Q: What surface does this minibinder cover on its target, a DUF1854 domain-containing protein from Cohnella?

Target: MSSTTSLPERSWISPDSIRFRKEEGGGLRAEWRSLCGGVTVRRLFPLSHPNSAIWVGDRSGNEWGVLRSLDDMEPVSLAALIDELRLSPFLPRITKLISLRRRLGSFNWAVETDAGGIRFTTGPLYETVAELPGGDRLVVDRDEQMYVLASDRMVDRKTRRKLAKWL

Starting binder: MKIRVVISPDDIEQEGTIIIPAAELTKKGGLLIFILIWPEEKKAILKSPSGEVEISEEDYEKVVKEHKKGEFVEVELDV

A model of the two together, with the target as the first chain:
């Protein structure tokens, strides 16, 4: 029988129940209950709540849980976690398209954002771009990193023409 | 099928629609989505990069109830 597949209905990590440490050579290690090892962390709401609802999982994608807040976390753990989260970009807002090129069923993007120039790869555009309220669009890359593509009225004409070719 | 979603305590009201930011829990963390609510019709639509899907009235009631708690809450939705 493989491992249990059911999780508690509300699988929340208490900030005082988990320990984070930076590893030599980069990366983040954590210990929580009987789990230990290298972890990936991601903000679920990077713009509105950058320090709440932090997803924690191992590097294979197995979820440990969601850290509700950073309140009362041990100081060494907090510093390690915050340093790791700073290496992950917030939800970048794309305001200019440098290039969008098709490569064998994937798309290579080069863009300017409020977090600087970024390059990323998506799959087919019809399943990686969605309309948001107000005309902005959500773009999801192959690593499930998300970007907000500014509405047509908020980007230059050259960008609109490049996007219209594909979108 | 069933998905696990963390719903935000925040919302945006726009033209009689309430928009609740949410995150679908996936293998690589989460995927930002939006739950669009029409209270007068007891209707909700889950909007994601892959499209839109209307959720059941039962799940609508679950979302509204949990959102009123004013904190991040995980729910399971049938889509």
């Amino acid at each position: 029988m493989s491992s249990t597949t059911s999780l508690p209905e509300r699988s929340w990590i208490s900030p005082d129940s988990i320990r984070f440490r930076k590893e030599e050579g980069g990366g983040l290690r954590a210990e929580w209950r009987s789990l230990c090892g290298g972890v990936t962390v991601r903000r679920l709401f990077p713009l509105s709540h950058p320090n709440s609802a932090i997803w924690v999982g191992d590097r294979s994608g197995n979820e440990w849980g969601v850290l509700r807040s950073l309140d009362d976390m041990e100081p060494v753990s907090l510093a390690a976690l915050i340093d790791e989260l700073r290496l992950s970009p917030f939800l970048p807002r794309i305001t200019k398209l440098i290039s969008l090129r098709r490569r064998l069923g994937s798309f290579n993007w080069a863009v300017e954002t409020d977090a600087g120039g970024i390059r990323f790869t998506t799959g087919p555009l019809y399943e990686t771009v969605a309309e948001l309220p107000g005309g902005d669009r959500l773009v999801v890359d192959r690593d499930e990193q998300m970007y907000v593509l500014a509405s047509d009225r908020m980007v230059d004409r050259k960008t609109r023409r490049k996007l219209a070719k594909w979108l | 099928m069933k998905i696990r979603v963390v719903i935000s305590p925040d919302d945006i009201e726009q033209e009689g629609t309430i928009i609740i930011p949410a995150a679908e829990l996936t293998k690589k963390g989460g995927l930002l989505i939006f739950i669009l609510i029409w209270p007068e019709e007891k209707k909700a639509i889950l909007k994601s990069p892959s499209g839109e899907v209307e959720i059941s009235e039962e799940d609508y009631e679950k979302v509204v109830k949990e959102h009123k708690k004013g904190e991040f809450v995980e729910v399971e939705l049938d889509v």

A: It covers strands and loops where the target's hydrophobic Trp12, Leu44, Phe45, Val140 and Met146 lie among polar and charged residues. Every structure and every effect on binding here is a model's prediction, with nothing measured.

Q: With the starting binder as the reference, how do Pro21→Glu, Ala23→Phe and Ser50→Arg affect recognition?

A: Predicted recognition suffers badly. Pro21 rests on target Phe45 and Ala23 on Leu44 and Phe45, while Ser50 has no steady partner. The variant cannot be placed reliably, so the cause is unclear.

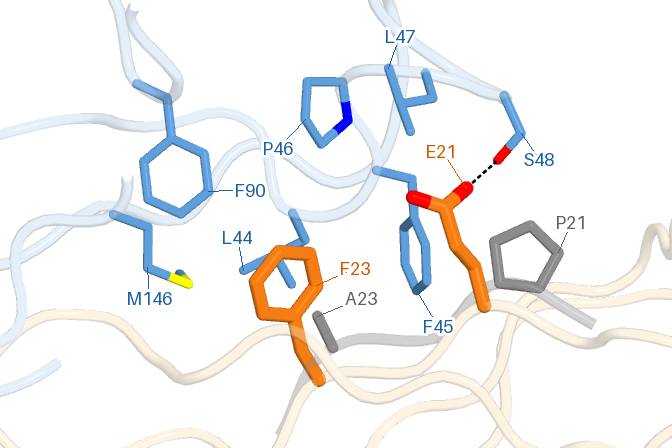
Ala23→Phe and Pro21→Glu near target Leu44, Phe45 and Ser48, with old side chains gray, new ones orange and target residues blue. Here and below, any dashes link polar atoms that lie close in one sampled model; the description keeps to bonds found in a majority of the models.

Q: What would you expect from Val6→Pro, Lys27→Glu and Ser48→Thr?

A: Probably much weaker binding, with no dependable pose. Val6 lies against target Trp12, Leu44 and Phe45, whereas the other two hardly reach the target. Proline, lacking a backbone NH, may disrupt that binder strand.

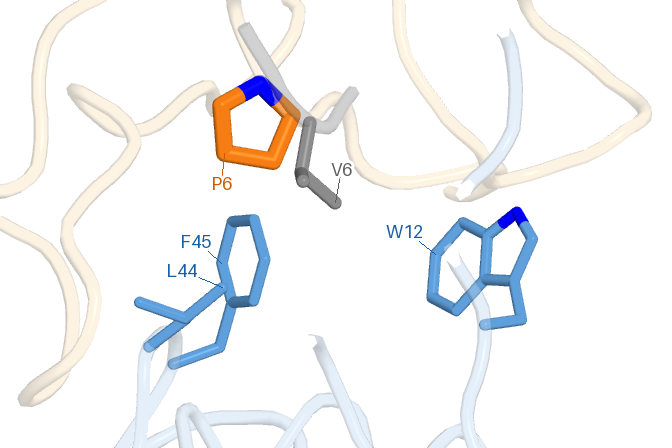
Val6→Pro overlaid on the earlier pose, beside target Trp12, Leu44 and Phe45.

Q: How does a variant with Pro21→Ser, Ala23→Gly and Leu31→Lys stack up?

A: Behind the reference in predicted binding, and its placement is uncertain. The first two mutations trim side chains covering target Phe45, and the third puts a charge where leucine meets target Val140 and Met146. Each could cost hydrophobic contact.

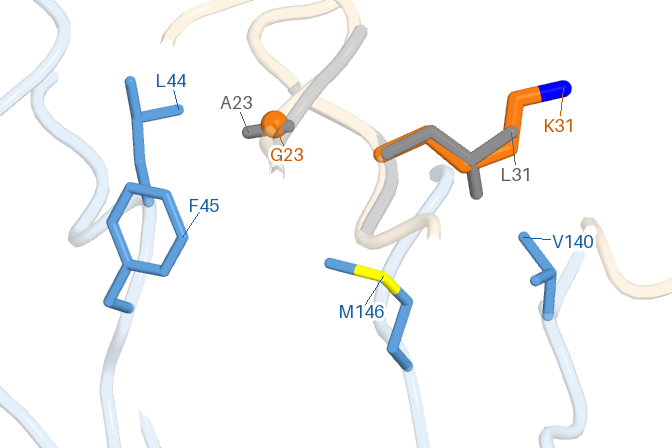
Leu31→Lys and Ala23→Gly overlaid on the earlier pose, near target Leu44, Phe45, Val140 and Met146.

Q: Do Ser8→Trp, Lys28→Phe and Glu71→Ser push affinity up or down?

A: Far down, the model predicts, leaving no clear pose. Ser8 touches target Phe45, and Glu71 grazes target Arg68. Lys28 forms a salt bridge with target Asp143 and a hydrogen bond to the Arg142 backbone, which a phenyl ring cannot reproduce.

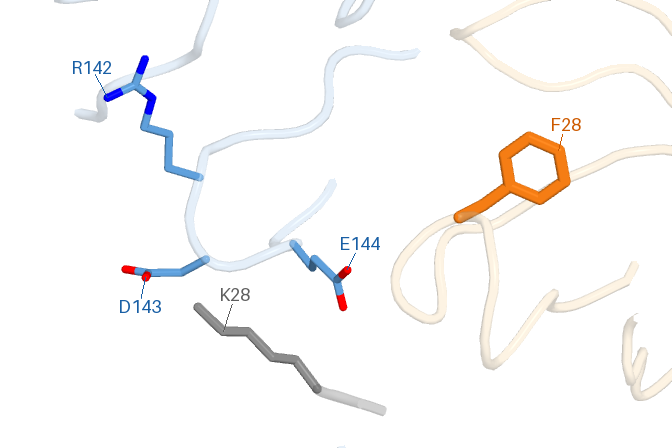
Lys28→Phe overlaid on the earlier pose, beside target Arg142, Asp143 and Glu144.

Q: Any benefit from Asp10→Phe, Leu25→Ile and Glu74→Ala?

A: None: they are a large predicted liability. In the reference, Asp10 hydrogen-bonds to target His49, Leu25 meets Leu44 and Glu74 lies against Trp12. Losing that hydrogen bond may contribute, but the variant's pose is too uncertain to tell.

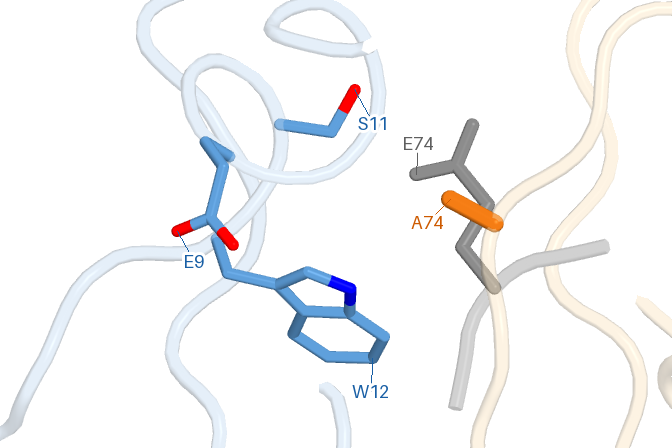
Glu74→Ala near target Glu9, Ser11 and Trp12.

Q: Is the binder improved by Ala23→Leu, Glu66→Lys and Glu74→Gln?

A: It appears not; predicted binding worsens sharply. The mutations add bulk beside target Leu44 and Phe45, remove a charge beside target Trp12, and reverse one on a binder helix with no steady contact. No trustworthy pose emerges to separate their effects.

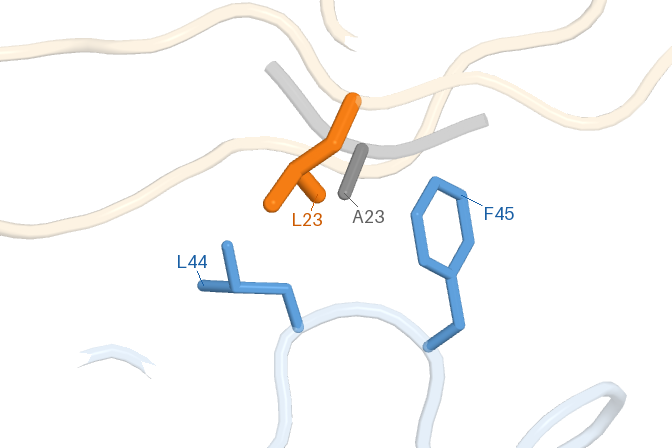
Ala23→Leu beside target Leu44 and Phe45.

Q: What do Ala22→Trp, Gly29→Ile and Val73→Tyr do to recognition?

A: It falls steeply in the prediction, with no settled pose. Ala22 and Val73 only brush the target, but Gly29's backbone hydrogen-bonds to target Trp55. That binder loop may need a conformation that a branched residue resists.

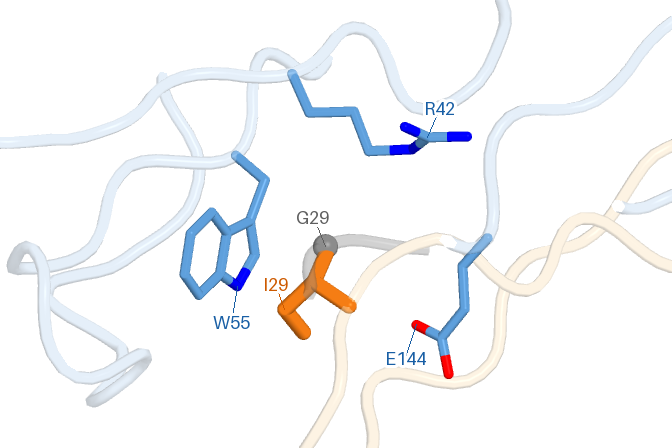
Gly29→Ile near target Arg42, Trp55 and Glu144.

Q: What should Ser8→Tyr, Ala22→Ile and Lys27→Tyr do to binding strength?

A: Probably weaken it greatly; placement is again unreliable. Ser8 sits on target Phe45, while the other two make only glancing contact. Both aromatic replacements of Ser8 accompany losses, suggesting limited room, though neither comes alone.

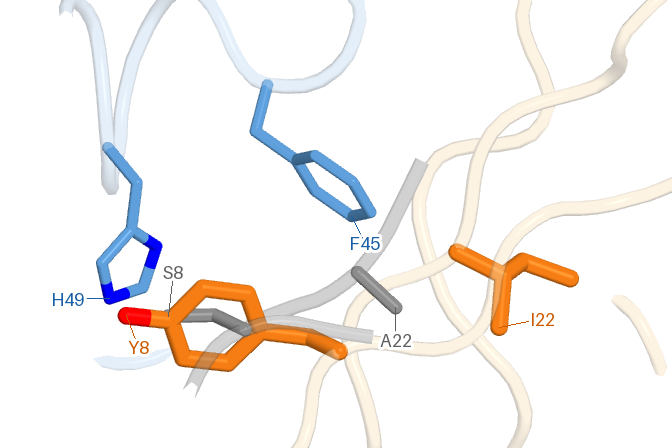
Ser8→Tyr and Ala22→Ile near target Phe45 and His49.

Q: How does Ala23→Phe with Val73→Glu compare with the reference?

A: Far behind it in predicted binding. Ala23 contacts target Leu44 and Phe45, and Val73 skims Trp12. With no credible pose for the variant, the contacts offer no explanation, and the starting binder remains the reference.

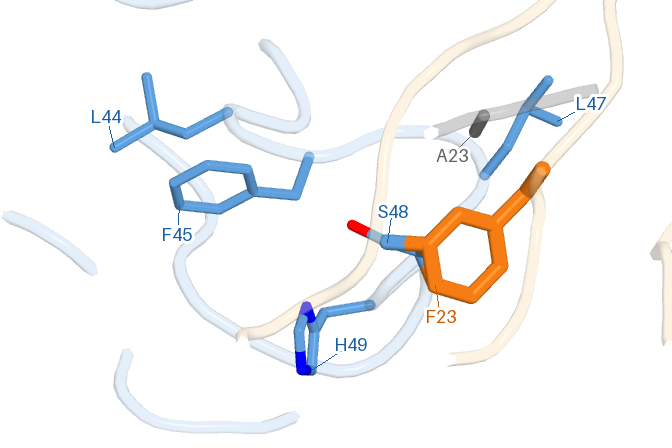
Ala23→Phe near target Leu44, Phe45 and Leu47.

Q: Do Ser50→Arg and Val73→Glu move affinity up or down?

A: Up, by prediction. Glu73 forms a salt bridge with target Arg68, which valine cannot. Arg50, replacing a serine with no steady partner, just reaches target Glu127 and Glu144, and binder Leu32 gains contact with target Leu138. Complementary charges plausibly help, and this variant becomes the reference.

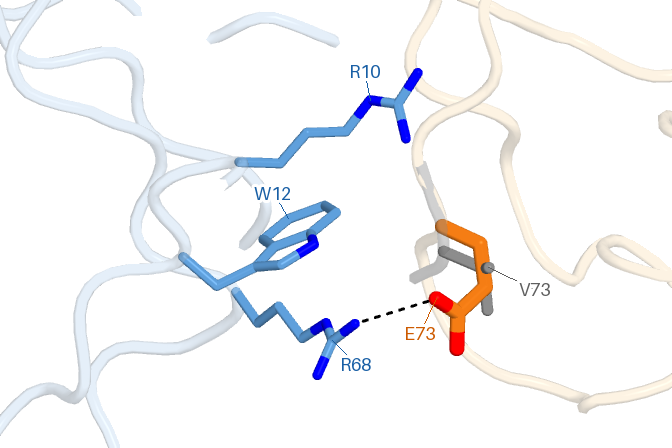
Val73→Glu near target Arg10, Trp12 and Arg68.

Q: Is there any benefit from Ser8→Ala, Pro21→Glu and Ile33→Ser?

A: Yes, a predicted benefit, so all three carry forward. Ala8 and Glu21 keep their predecessors' contact with target Phe45, and Glu21 adds a hydrogen bond to target Ser48. Binder position 33 stays out of the interface, while binder Lys47 gains a hydrogen bond to the target's Glu131 backbone. The added bonds may explain the gain.

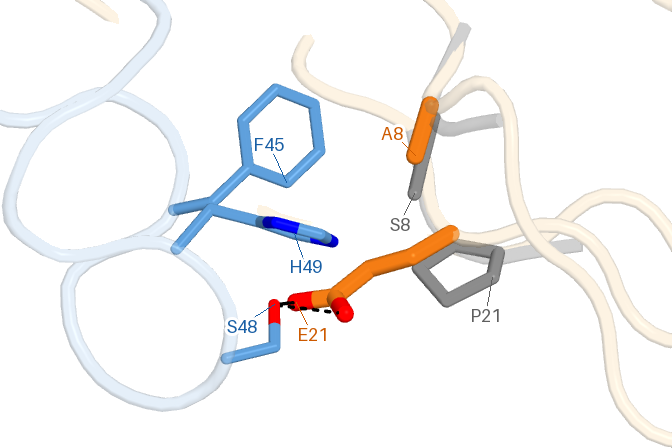
Ser8→Ala and Pro21→Glu near target Phe45, Ser48 and His49.

Q: Do Val6→Ile, Phe34→Tyr and Glu71→Lys improve the binder?

A: It appears not; predicted binding is about level, so the reference stays. Like the residues they replace, Ile6 contacts target Trp12, Leu44 and Phe45, and Tyr34 contacts target Leu132 and Pro133. Lys71 still meets target Arg68, now pairing like charges without evident net cost.

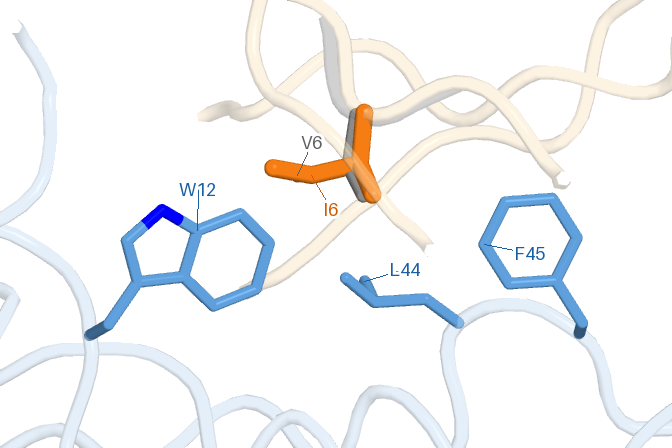
Val6→Ile beside target Trp12, Leu44 and Phe45.

Q: How does recognition respond to Leu32→Thr, Ser48→Pro and Phe72→Asp?

A: It is predicted to suffer severely, with no convincing pose. Phe72 nestles among target Trp12, Phe45, His49, Ser52 and Ala53, and Leu32 covers Phe45 and Met146. Smaller polar replacements probably forfeit that packing, and proline at binder position 48 may disturb a strand.

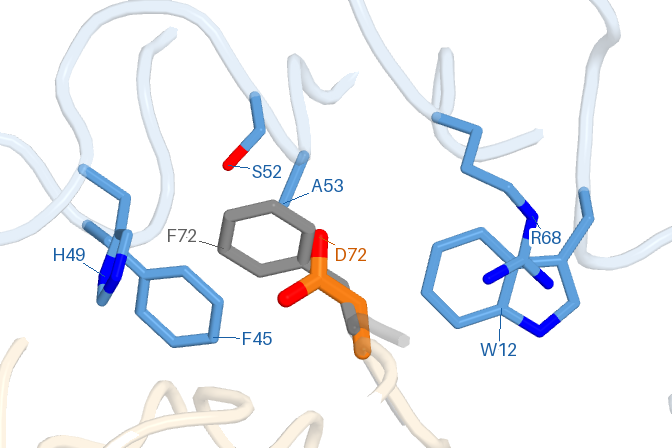
Phe72→Asp among target Trp12, Phe45, His49, Ser52, Ala53 and Arg68.

Q: What would you expect of Val6→Phe, Ile7→Val and Glu74→Tyr?

A: Much weaker predicted binding. Phe6 keeps valine's partners and adds target Val66, Val7 still grazes target Phe45, and Tyr74 leans on target Arg10. However, binder Phe72 loses its contact with target Ala53 and its backbone hydrogen bond to Arg68, and the Glu73 salt bridge disappears. The larger rings may displace this edge of the binder.

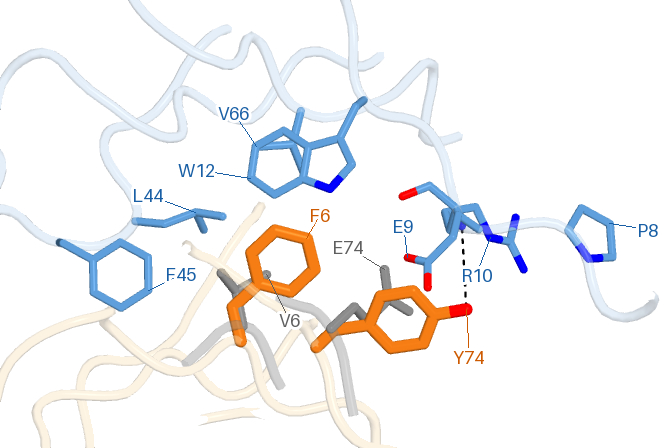
Val6→Phe and Glu74→Tyr near target Arg10, Trp12, Leu44, Phe45 and Val66.

Q: Where do Ala8→Asp and Asp10→Glu leave it against the reference?

A: Roughly level in the model, so neither is kept. Asp8 gives up alanine's contact with target Phe45 but hydrogen-bonds to target His49, which Glu10 now only brushes. The bond seems simply to change hands. Binder Leu31 also loses contact with target Met146.

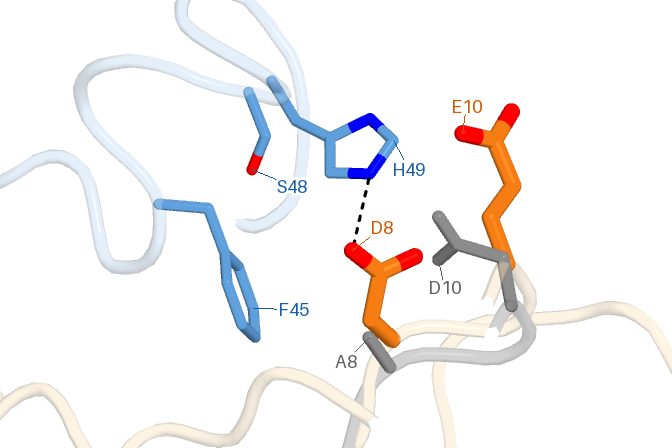
Ala8→Asp and Asp10→Glu near target Phe45, Ser48 and His49.

Q: Do Asp11→Ser, Ala23→Phe and Glu24→Val raise or lower affinity?

A: They raise predicted affinity, and all are kept. Phe23 retains alanine's contacts with target Leu44 and Phe45 and extends to Phe90 and Met146, plausibly filling hydrophobic space. Binder positions 11 and 24 have no steady partners, before or after. Some packing shifts, with binder Val6 leaving target Trp12 and binder Ile19 leaving Pro133. Phe23 also appears in two much poorer variants, so its value seems to depend on the surrounding sequence.

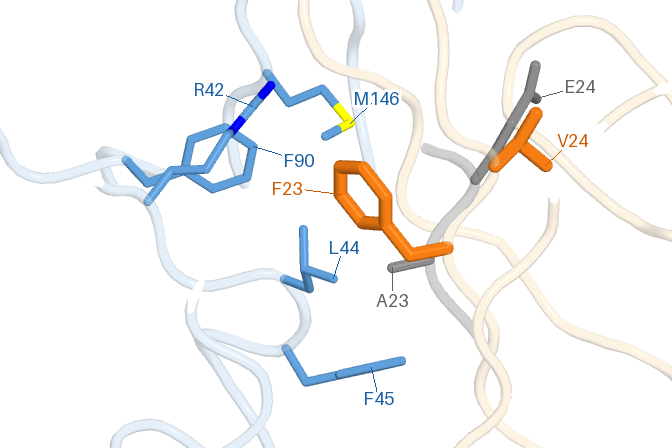
Ala23→Phe and Glu24→Val near target Arg42, Leu44, Phe45, Phe90 and Met146.

Q: Which design is best overall?

A: That last variant, predicted to bind far better than the start, with a confidently modelled interface. It carries Ser8→Ala, Asp11→Ser, Pro21→Glu, Ala23→Phe, Glu24→Val, Ile33→Ser, Ser50→Arg and Val73→Glu.

Final binder: MKIRVVIAPDSIEQEGTIIIEAFVLTKKGGLLSFILIWPEEKKAILKSPRGEVEISEEDYEKVVKEHKKGEFEEVELDV

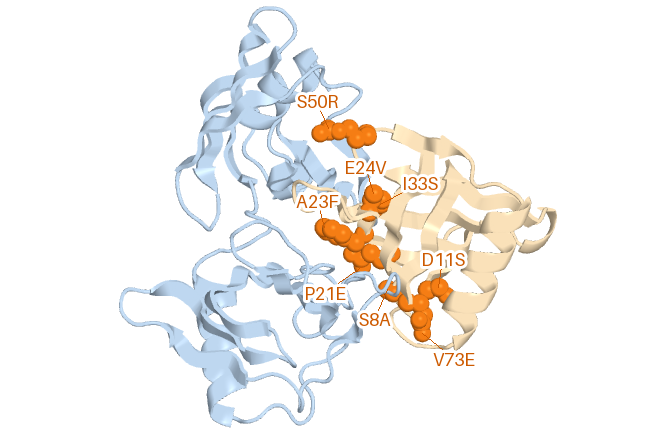
The final complex, with the target pale blue, the binder pale orange and side chains that differ from the start as orange spheres.

Q: What does this target want from a binder?

A: The predictions favor hydrophobic cover around target Phe45, supplied by binder Val6, Ala8, Phe23, Leu32 and Phe72, with Leu31 and Pro49 against target Val140. Around that core they favor matched polar groups: binder Glu73 for target Arg68, Glu21 for Ser48, an acid at position 8 or 10 for His49, and Lys28 and Arg50 for the backbone at Arg142 and Glu127.

They disfavor variants with proline or phenylalanine at binder position 6, aromatics at 8, a bulky replacement for Gly29, or polar residues at 31, 32 and 72. Because mutations always come in groups, these preferences are inferences, and a side chain found in a poor variant may still suit another sequence.